A lone cysteine sits partway along the first helix of the target, subunit IIA of a PTS lactose/cellobiose transporter from Enterocloster. The site runs along that helix and takes in a second, histidine-bearing helix. The binder is a 69-residue helical minibinder.

Target: MDWDIIVCTIVANAGESRSASLAAIEAAGDDDFEAAERLMQESEKAYLLAHEAHMEILKRAAGDDPVPMNFLIVHAATHLSNAEVTKDLARQMISILKKRR

Starting binder: NREEFYEANYRLAIQLLRKRPDSPEALRLAAQIVDNTADHARGVDDPELDDLFREAKRLLEQSAEIIRQ

Co-folded model of the target and the binder:
Amino acid sequence: MDWDIIVCTIVANAGESRSASLAAIEAAGDDDFEAAERLMQESEKAYLLAHEAHMEILKRAAGDDPVPMNFLIVHAATHLSNAEVTKDLARQMISILKKRR
Amino acid sequence: NREEFYEANYRLAIQLLRKRPDSPEALRLAAQIVDNTADHARGVDDPELDDLFREAKRLLEQSAEIIRQ
């Protein structure tokens, strides 16, 4: 199996999610809430791809293909966590900005 | 510690490209990692990070050439 692909899938898509979340906050700060929502939808999509790749690790740990316990998997999980927090904060910040219009 | 985080991303992309130089999937993933990392590292003055970026870009070009053949 291709553990390097799984790790890189997590890192690549978590990075996309985080970037889109930050761009969405910026768009909302410019009063472009339509762009902010499109960017949050892109962030959610990328986050789900990263999350699904991370869940593949759990499925394989429960199956016949032992999960290697190594630093790179921990590194990828850190990216996923950063993307999740950034995404959740971005939604709250956009909501607050909308209310103050 | 942010520099080390960005360096790890470039090293992952480099390792993927070296292991799978003729894989379109590896090329797409590595390119995403490199592009996202470069955006996040903008303004960071770290010669090691600069070196890793240049090597990653070199391997991206090399892999793209292999795949075109």

Every structure and binding outcome here comes from computation, not experiment. Each mutant is built on the current lead and compared with it, and all swaps are in the binder.

## Mutant 1

Q: Give me a call on L16V/E25G: keep, cut, or indifferent?

A: Cut; predicted binding worsens. Binder L16, in helix 1, rests against target D4 and C8, while E25, in helix 2, lies against target I5. The mutant cannot be placed reliably. Both swaps remove side-chain surface, and glycine may loosen the helix, so either could be responsible.

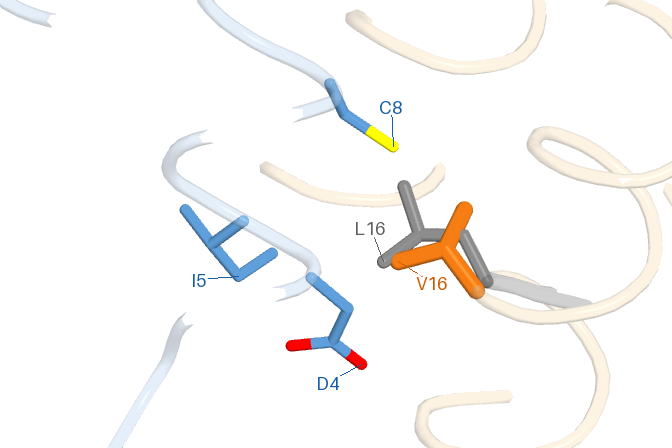
L16V beside target D4, I5 and C8, with the old side chain gray, the new one orange and target residues blue. The close-ups each come from a single predicted structure, whose polar contacts are dashed; the description keeps to bonds found in a majority of the models.

## Mutant 2

Q: Does L16Y/R20F leave binding intact?

A: No, it is predicted to impair binding. R20, in a binder loop, forms a salt bridge with target D4 and touches I5. Phenylalanine gives up that charge, and tyrosine may crowd L16's spot by target C8. With no dependable pose, these effects cannot be separated.

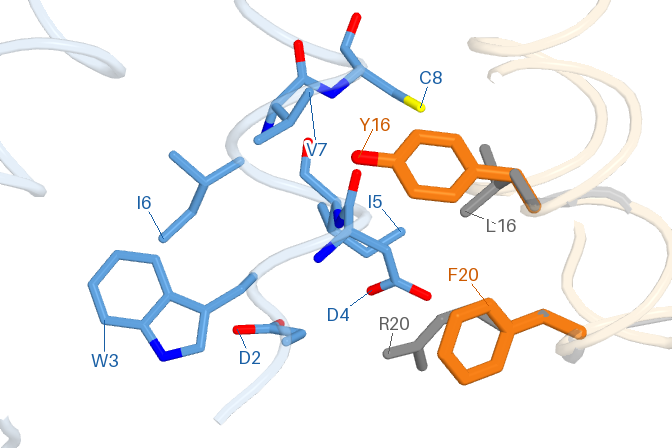
L16Y/R20F laid onto the earlier design's pose, near target D2, D4, I5 and C8.

## Mutant 3

Q: Predict the outcome of F5L/L16K on complex formation with the target.

A: Complex formation is predicted to be disfavoured, and the binding mode becomes uncertain. Binder F5, in helix 1, lies against target H75, T78 and H79. Leucine lacks its broad aromatic face, while lysine at 16 brings charge to a spot that held hydrocarbon. Either might hurt.

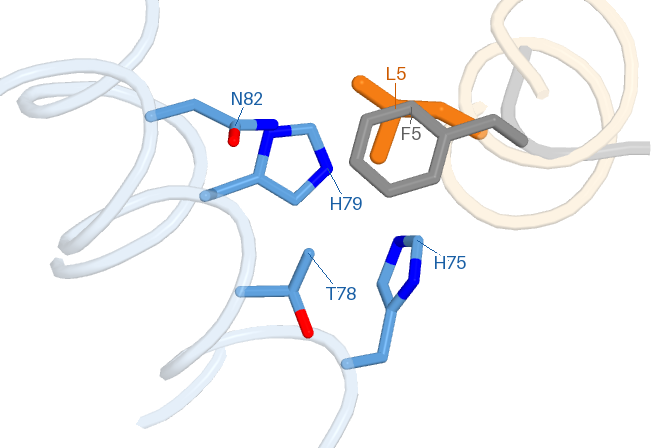
F5L laid onto the earlier design's pose, near target H75, T78 and H79.

## Mutant 4

Q: Keep, cut, or indifferent on L12A?

A: Keep; predicted binding improves. In helix 1, binder L12 contacts target V7, C8 and L72, whereas alanine touches only L72. Elsewhere, binder N36 gains a hydrogen bond to target S19, and binder H40 loses its hold on target R18. The smaller side chain may let the helices settle into a better fit. This becomes the current lead.

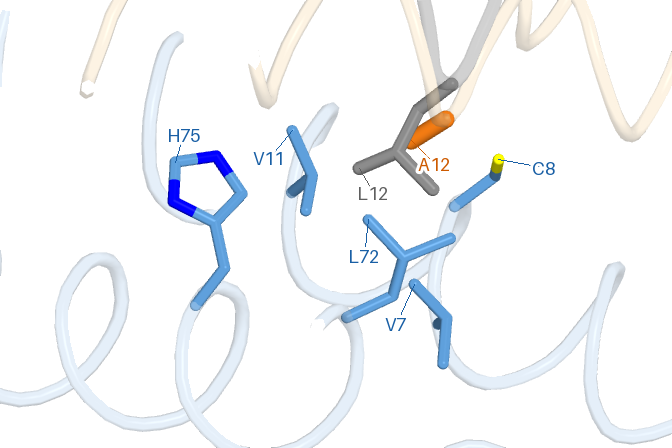
L12A among target V7, C8 and L72.

## Mutant 5

Q: Does E25L/N36H leave binding intact?

A: No, predicted binding falls sharply. Both positions are in helix 2: E25 touches target I5, and N36 sits against target G15 while hydrogen bonding to S19. A histidine ring may fit poorly so close to the target backbone, but no reliable pose emerges, and E25L may contribute.

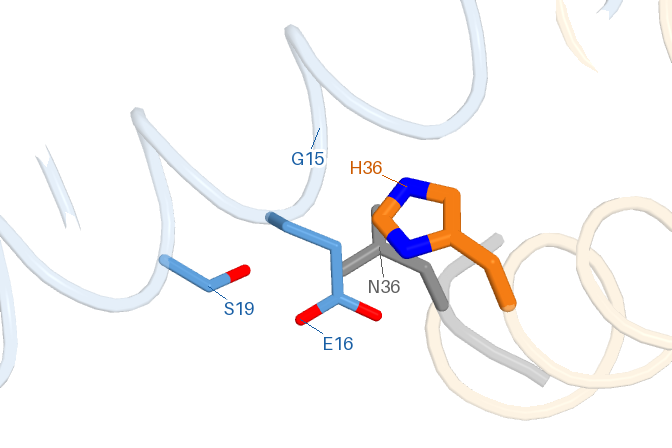
N36H near target G15 and S19.

## Mutant 6

Q: What does I33K do to complex formation?

A: Complex formation is predicted to be strongly disfavoured, with no convincing pose. Binder I33, in helix 2, covers target C8, V11 and A12. This nonpolar patch offers no partner for lysine's charge, which probably makes burying it costly.

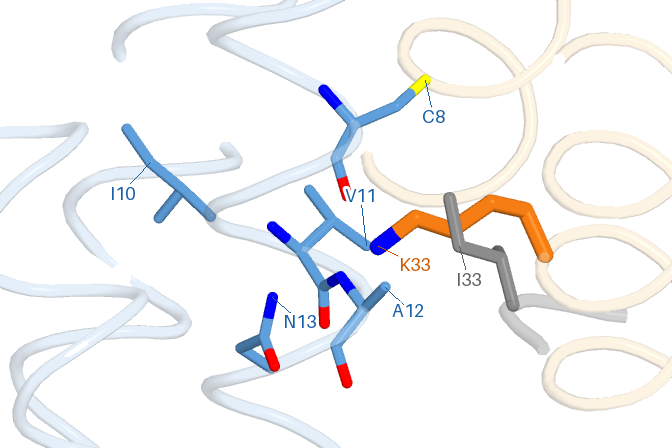
I33K laid onto the earlier design's pose, near target C8, V11 and A12.

## Mutant 7

Q: Give me a call on R20F/L60I.

A: Keep; predicted binding improves. In the current lead, binder R20 touches target D2 and I5, with its salt bridge going to D2. Phenylalanine loses the bridge but still covers those residues. Binder Q15 gains contact with target D4, and binder K19 with D2.

Position 60, in helix 3, has no lasting target contact before or after. The ring against target I5 is a plausible source of the gain, though neither swap is tried alone. Both join the current lead.

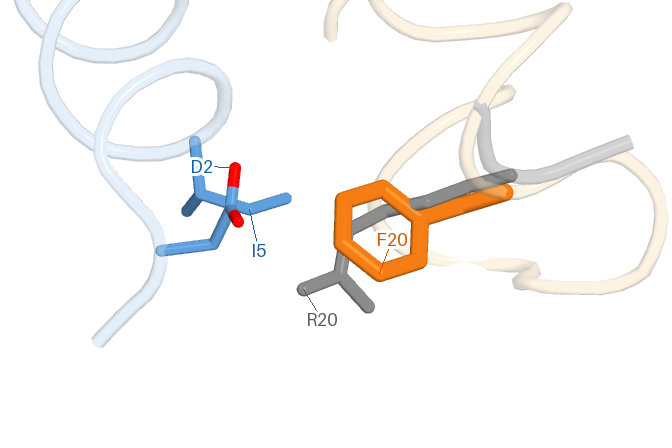
R20F beside target D2 and I5.

## Mutant 8

Q: Does binding survive A8V/K19G?

A: No, it is predicted to be badly impaired, and the model finds no trustworthy placement. In helix 1, binder A8 touches target H75, and K19 forms salt bridges with target D2 and D4. Glycine removes that charge pairing, while valine may crowd the histidine. Their shares of the loss are unknown.

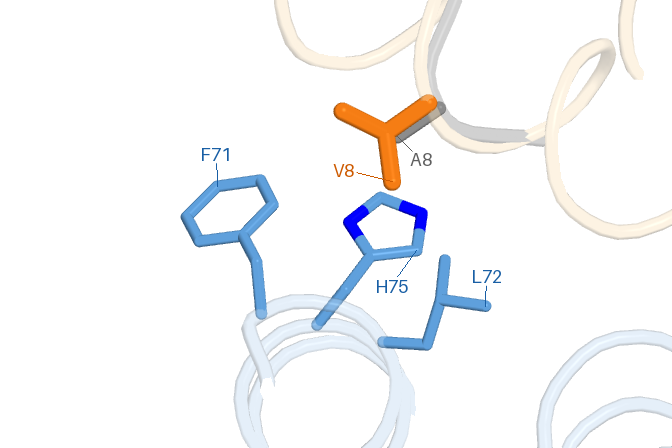
A8V near target F71, L72 and H75.

## Mutant 9

Q: Predict the outcome of A13M on complex formation.

A: It is predicted to be strongly disfavoured. Binder position 13, in helix 1, only grazes target C8 with either side chain. The changes lie elsewhere: binder F5 leaves target T78, binder N36 and H40 lose their hydrogen bonds to target S19, and N36 bonds to the backbone of target A12 instead. The added bulk seems to shift the binder's seating.

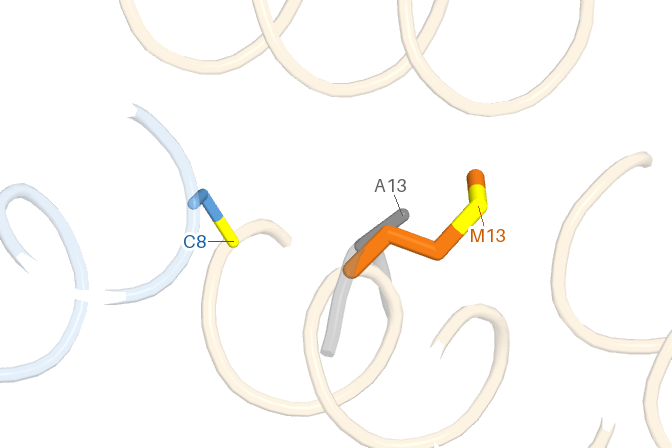
A13M beside target C8.

## Mutant 10

Q: A8D/A12I: keep, cut, or indifferent?

A: Cut; predicted binding worsens greatly. Aspartate at binder position 8 adds target F71 to its contact with H75, and isoleucine at 12 adds target C8 and V11 to L72. More contact need not mean a better fit. A charge against a phenyl ring may be costly, as may refilling the space that L12A opened.

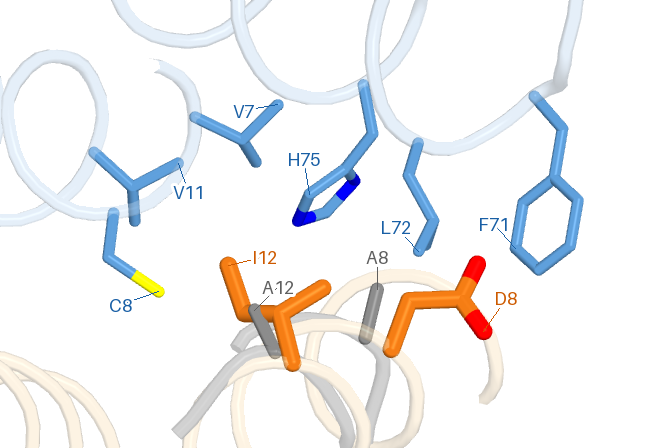
A8D/A12I among target C8, V11, F71, L72 and H75.

## Mutant 11

Q: Does F20Y/L29I leave binding intact?

A: No, a large loss is predicted. Tyrosine keeps the loop's contacts and adds a hydrogen bond to target D2, while position 29, in helix 2, still touches target C8. However, binder K19 no longer nestles against target D2, and binder E25 leaves target I5. These modest shifts do not clearly explain so large a drop.

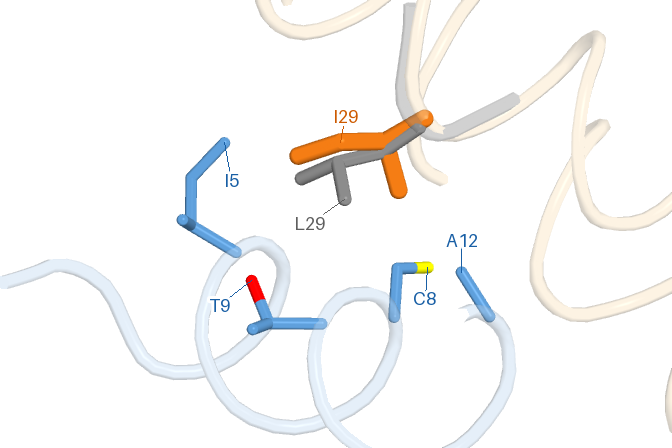
L29I near target I5, C8, T9 and A12.

## Mutant 12

Q: How does L29A affect complex formation?

A: It is predicted to be heavily disfavoured, and the pose is no longer well defined. Binder L29 lies against target C8. Alanine is probably too short to cover the cysteine, and may also weaken the binder's own packing.

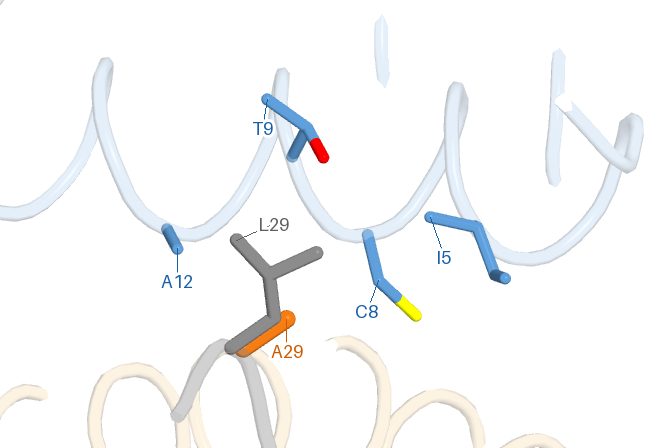
L29A near target I5, C8, T9 and A12.

## Mutant 13

Q: What is the call on L16F/Q32D?

A: Cut; predicted binding is much worse, with no credible pose. Binder L16 fits against target D4, I5 and C8, where a ring may be too large. Binder Q32, in helix 2, touches target A12 and hydrogen bonds to E16. Aspartate cannot normally donate that bond and could repel the glutamate. Either swap could account for the loss.

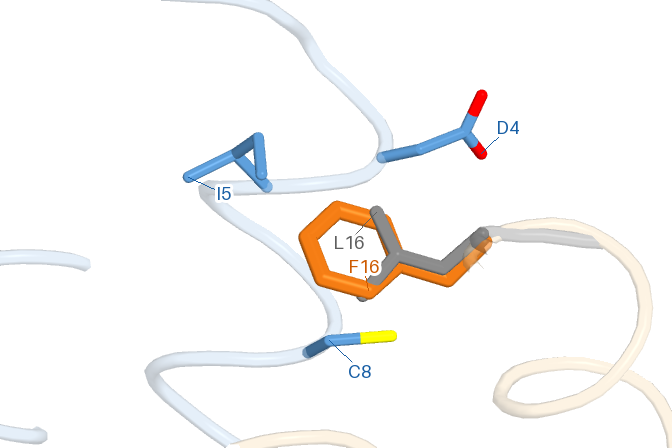
L16F laid onto the earlier design's pose, near target D4, I5 and C8.

## Mutant 14

Q: Does Q32V leave binding intact?

A: No, it is predicted to impair binding severely, leaving the placement unresolved. Valine brings no charge, but lacks glutamine's reach and its ability to hydrogen bond to target E16. This suggests that nonpolar contact with target A12 is not enough.

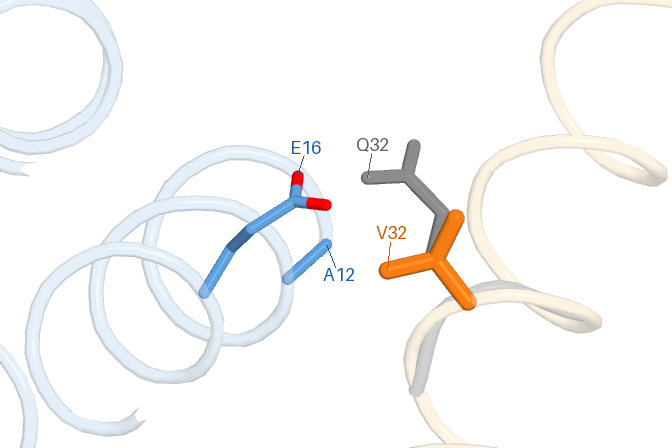
Q32V laid onto the earlier design's pose, near target A12 and E16.

## Mutant 15

Q: Predict the outcome of F5L/A13P on complex formation.

A: It is predicted to be strongly disfavoured, with no dependable pose. The binder again loses its ring against target H75, T78 and H79. Position 13 only brushes target C8, but proline there probably disrupts helix 1, so F5L cannot be singled out.

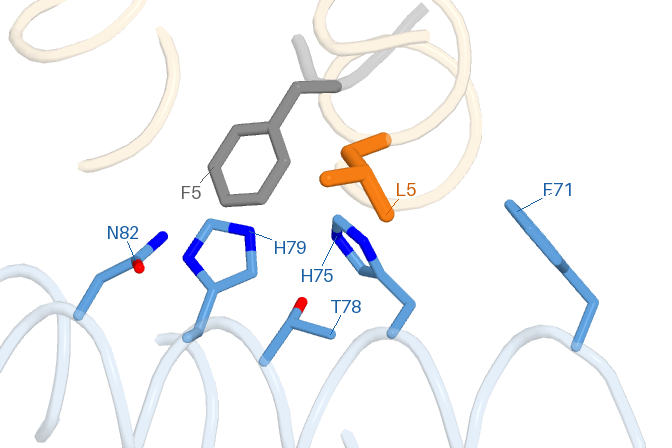
F5L near target H75, T78 and H79.

## Mutant 16

Q: Keep, cut, or indifferent on I33V?

A: Cut; predicted binding worsens sharply. Valine still touches target V11 and A12 but no longer reaches C8, and binder E25 slips off target I5. Together with I33K, this suggests the patch needs both nonpolar character and isoleucine's full length.

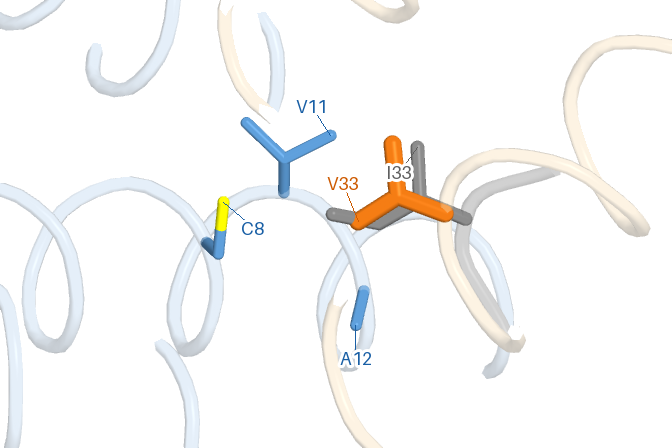
I33V beside target C8, V11 and A12.

## Mutant 17

Q: Is binding intact after N36T?

A: No, it is predicted to weaken. Binder N36 touches target G15 and hydrogen bonds to S19, whereas threonine makes no lasting contact. Binder H40 also loses its bond to that serine. Threonine is polar, but apparently too short to hold this end of the interface.

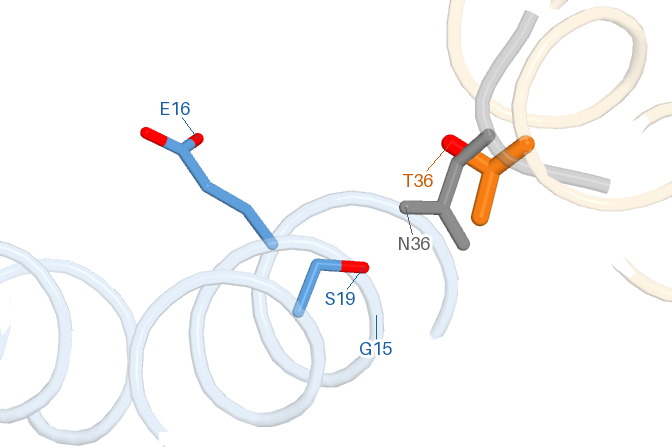
N36T near target G15 and S19.

## Mutant 18

Q: Predict the outcome of N9D on complex formation.

A: Complex formation is predicted to be strongly favoured. Binder position 9, in helix 1, hydrogen bonds to target H75 and H79 before and after, so the contacts alone do not explain the gain. A carboxylate of nearly the same shape is probably a stronger acceptor, especially if either histidine is protonated. N9D joins the current lead.

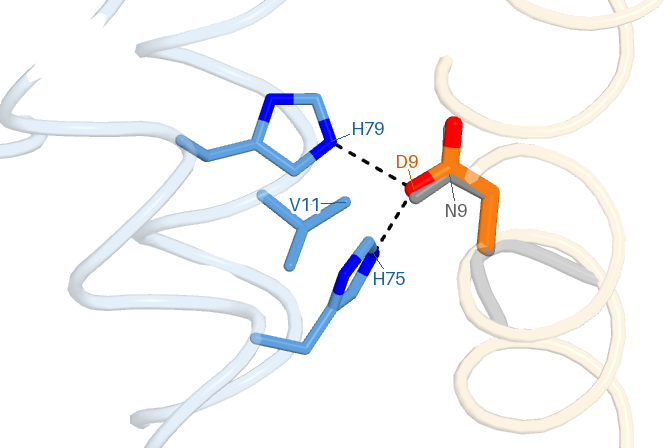
N9D beside target H75 and H79.

## Mutant 19

Q: Give me a call on L16I/L29Y.

A: Cut; predicted binding drops steeply, and no reliable pose remains. Both binder leucines touch target C8, and L16 also meets target D4 and I5. Isoleucine branches closer to the backbone and tyrosine is much larger, so either could spoil the fit.

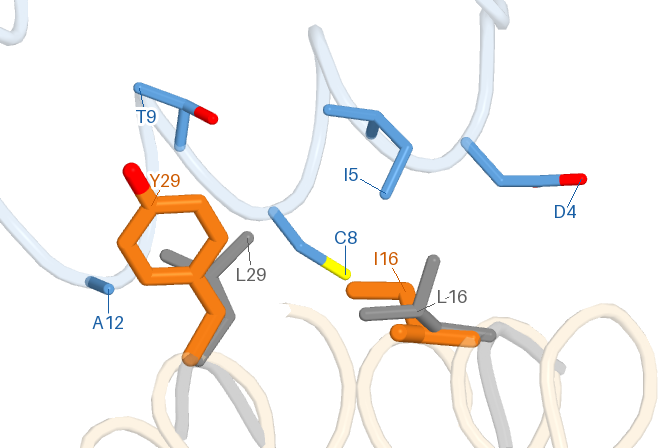
L16I/L29Y laid onto the earlier design's pose, near target D4, I5 and C8.

## What the target wants

The best design is mutant 18, carrying N9D/L12A/R20F/L60I. It has a confidently modelled interface and is predicted to bind far better than the start.

Final binder: NREEFYEADYRAAIQLLRKFPDSPEALRLAAQIVDNTADHARGVDDPELDDLFREAKRLIEQSAEIIRQ

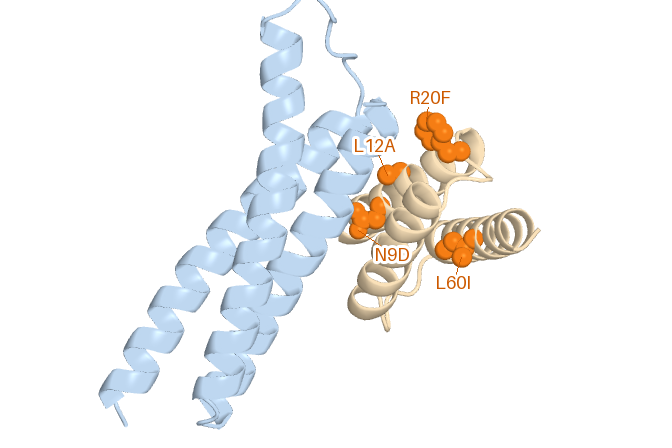
The final complex, with the target pale blue, the binder pale orange and side chains that differ from the start as orange spheres.

The predictions favour a closely fitted nonpolar centre, with binder L16, L29 and I33 around target C8. Shortening 29 or 33, or charging 33, is heavily penalised. Alanine is preferred to leucine at binder position 12 and to methionine at 13. At the target histidines, the predictions favour aspartate at binder position 9, flanked by F5 and A8.

Toward the target's N-terminus, the best model has binder F20 against target D2 and I5, and binder K19 paired with target D2 and D4. Along helix 2, the predictions favour polar side chains with enough reach: binder Q32 for target E16, and binder N36, alongside H40, for target S19. The case for F5, A8, L16, K19 and F20 is less direct, since they change only in paired swaps.

On these predictions, avoid bulk at the small positions, charge on the nonpolar patch, and shorter side chains where a hydrogen bond must span the interface.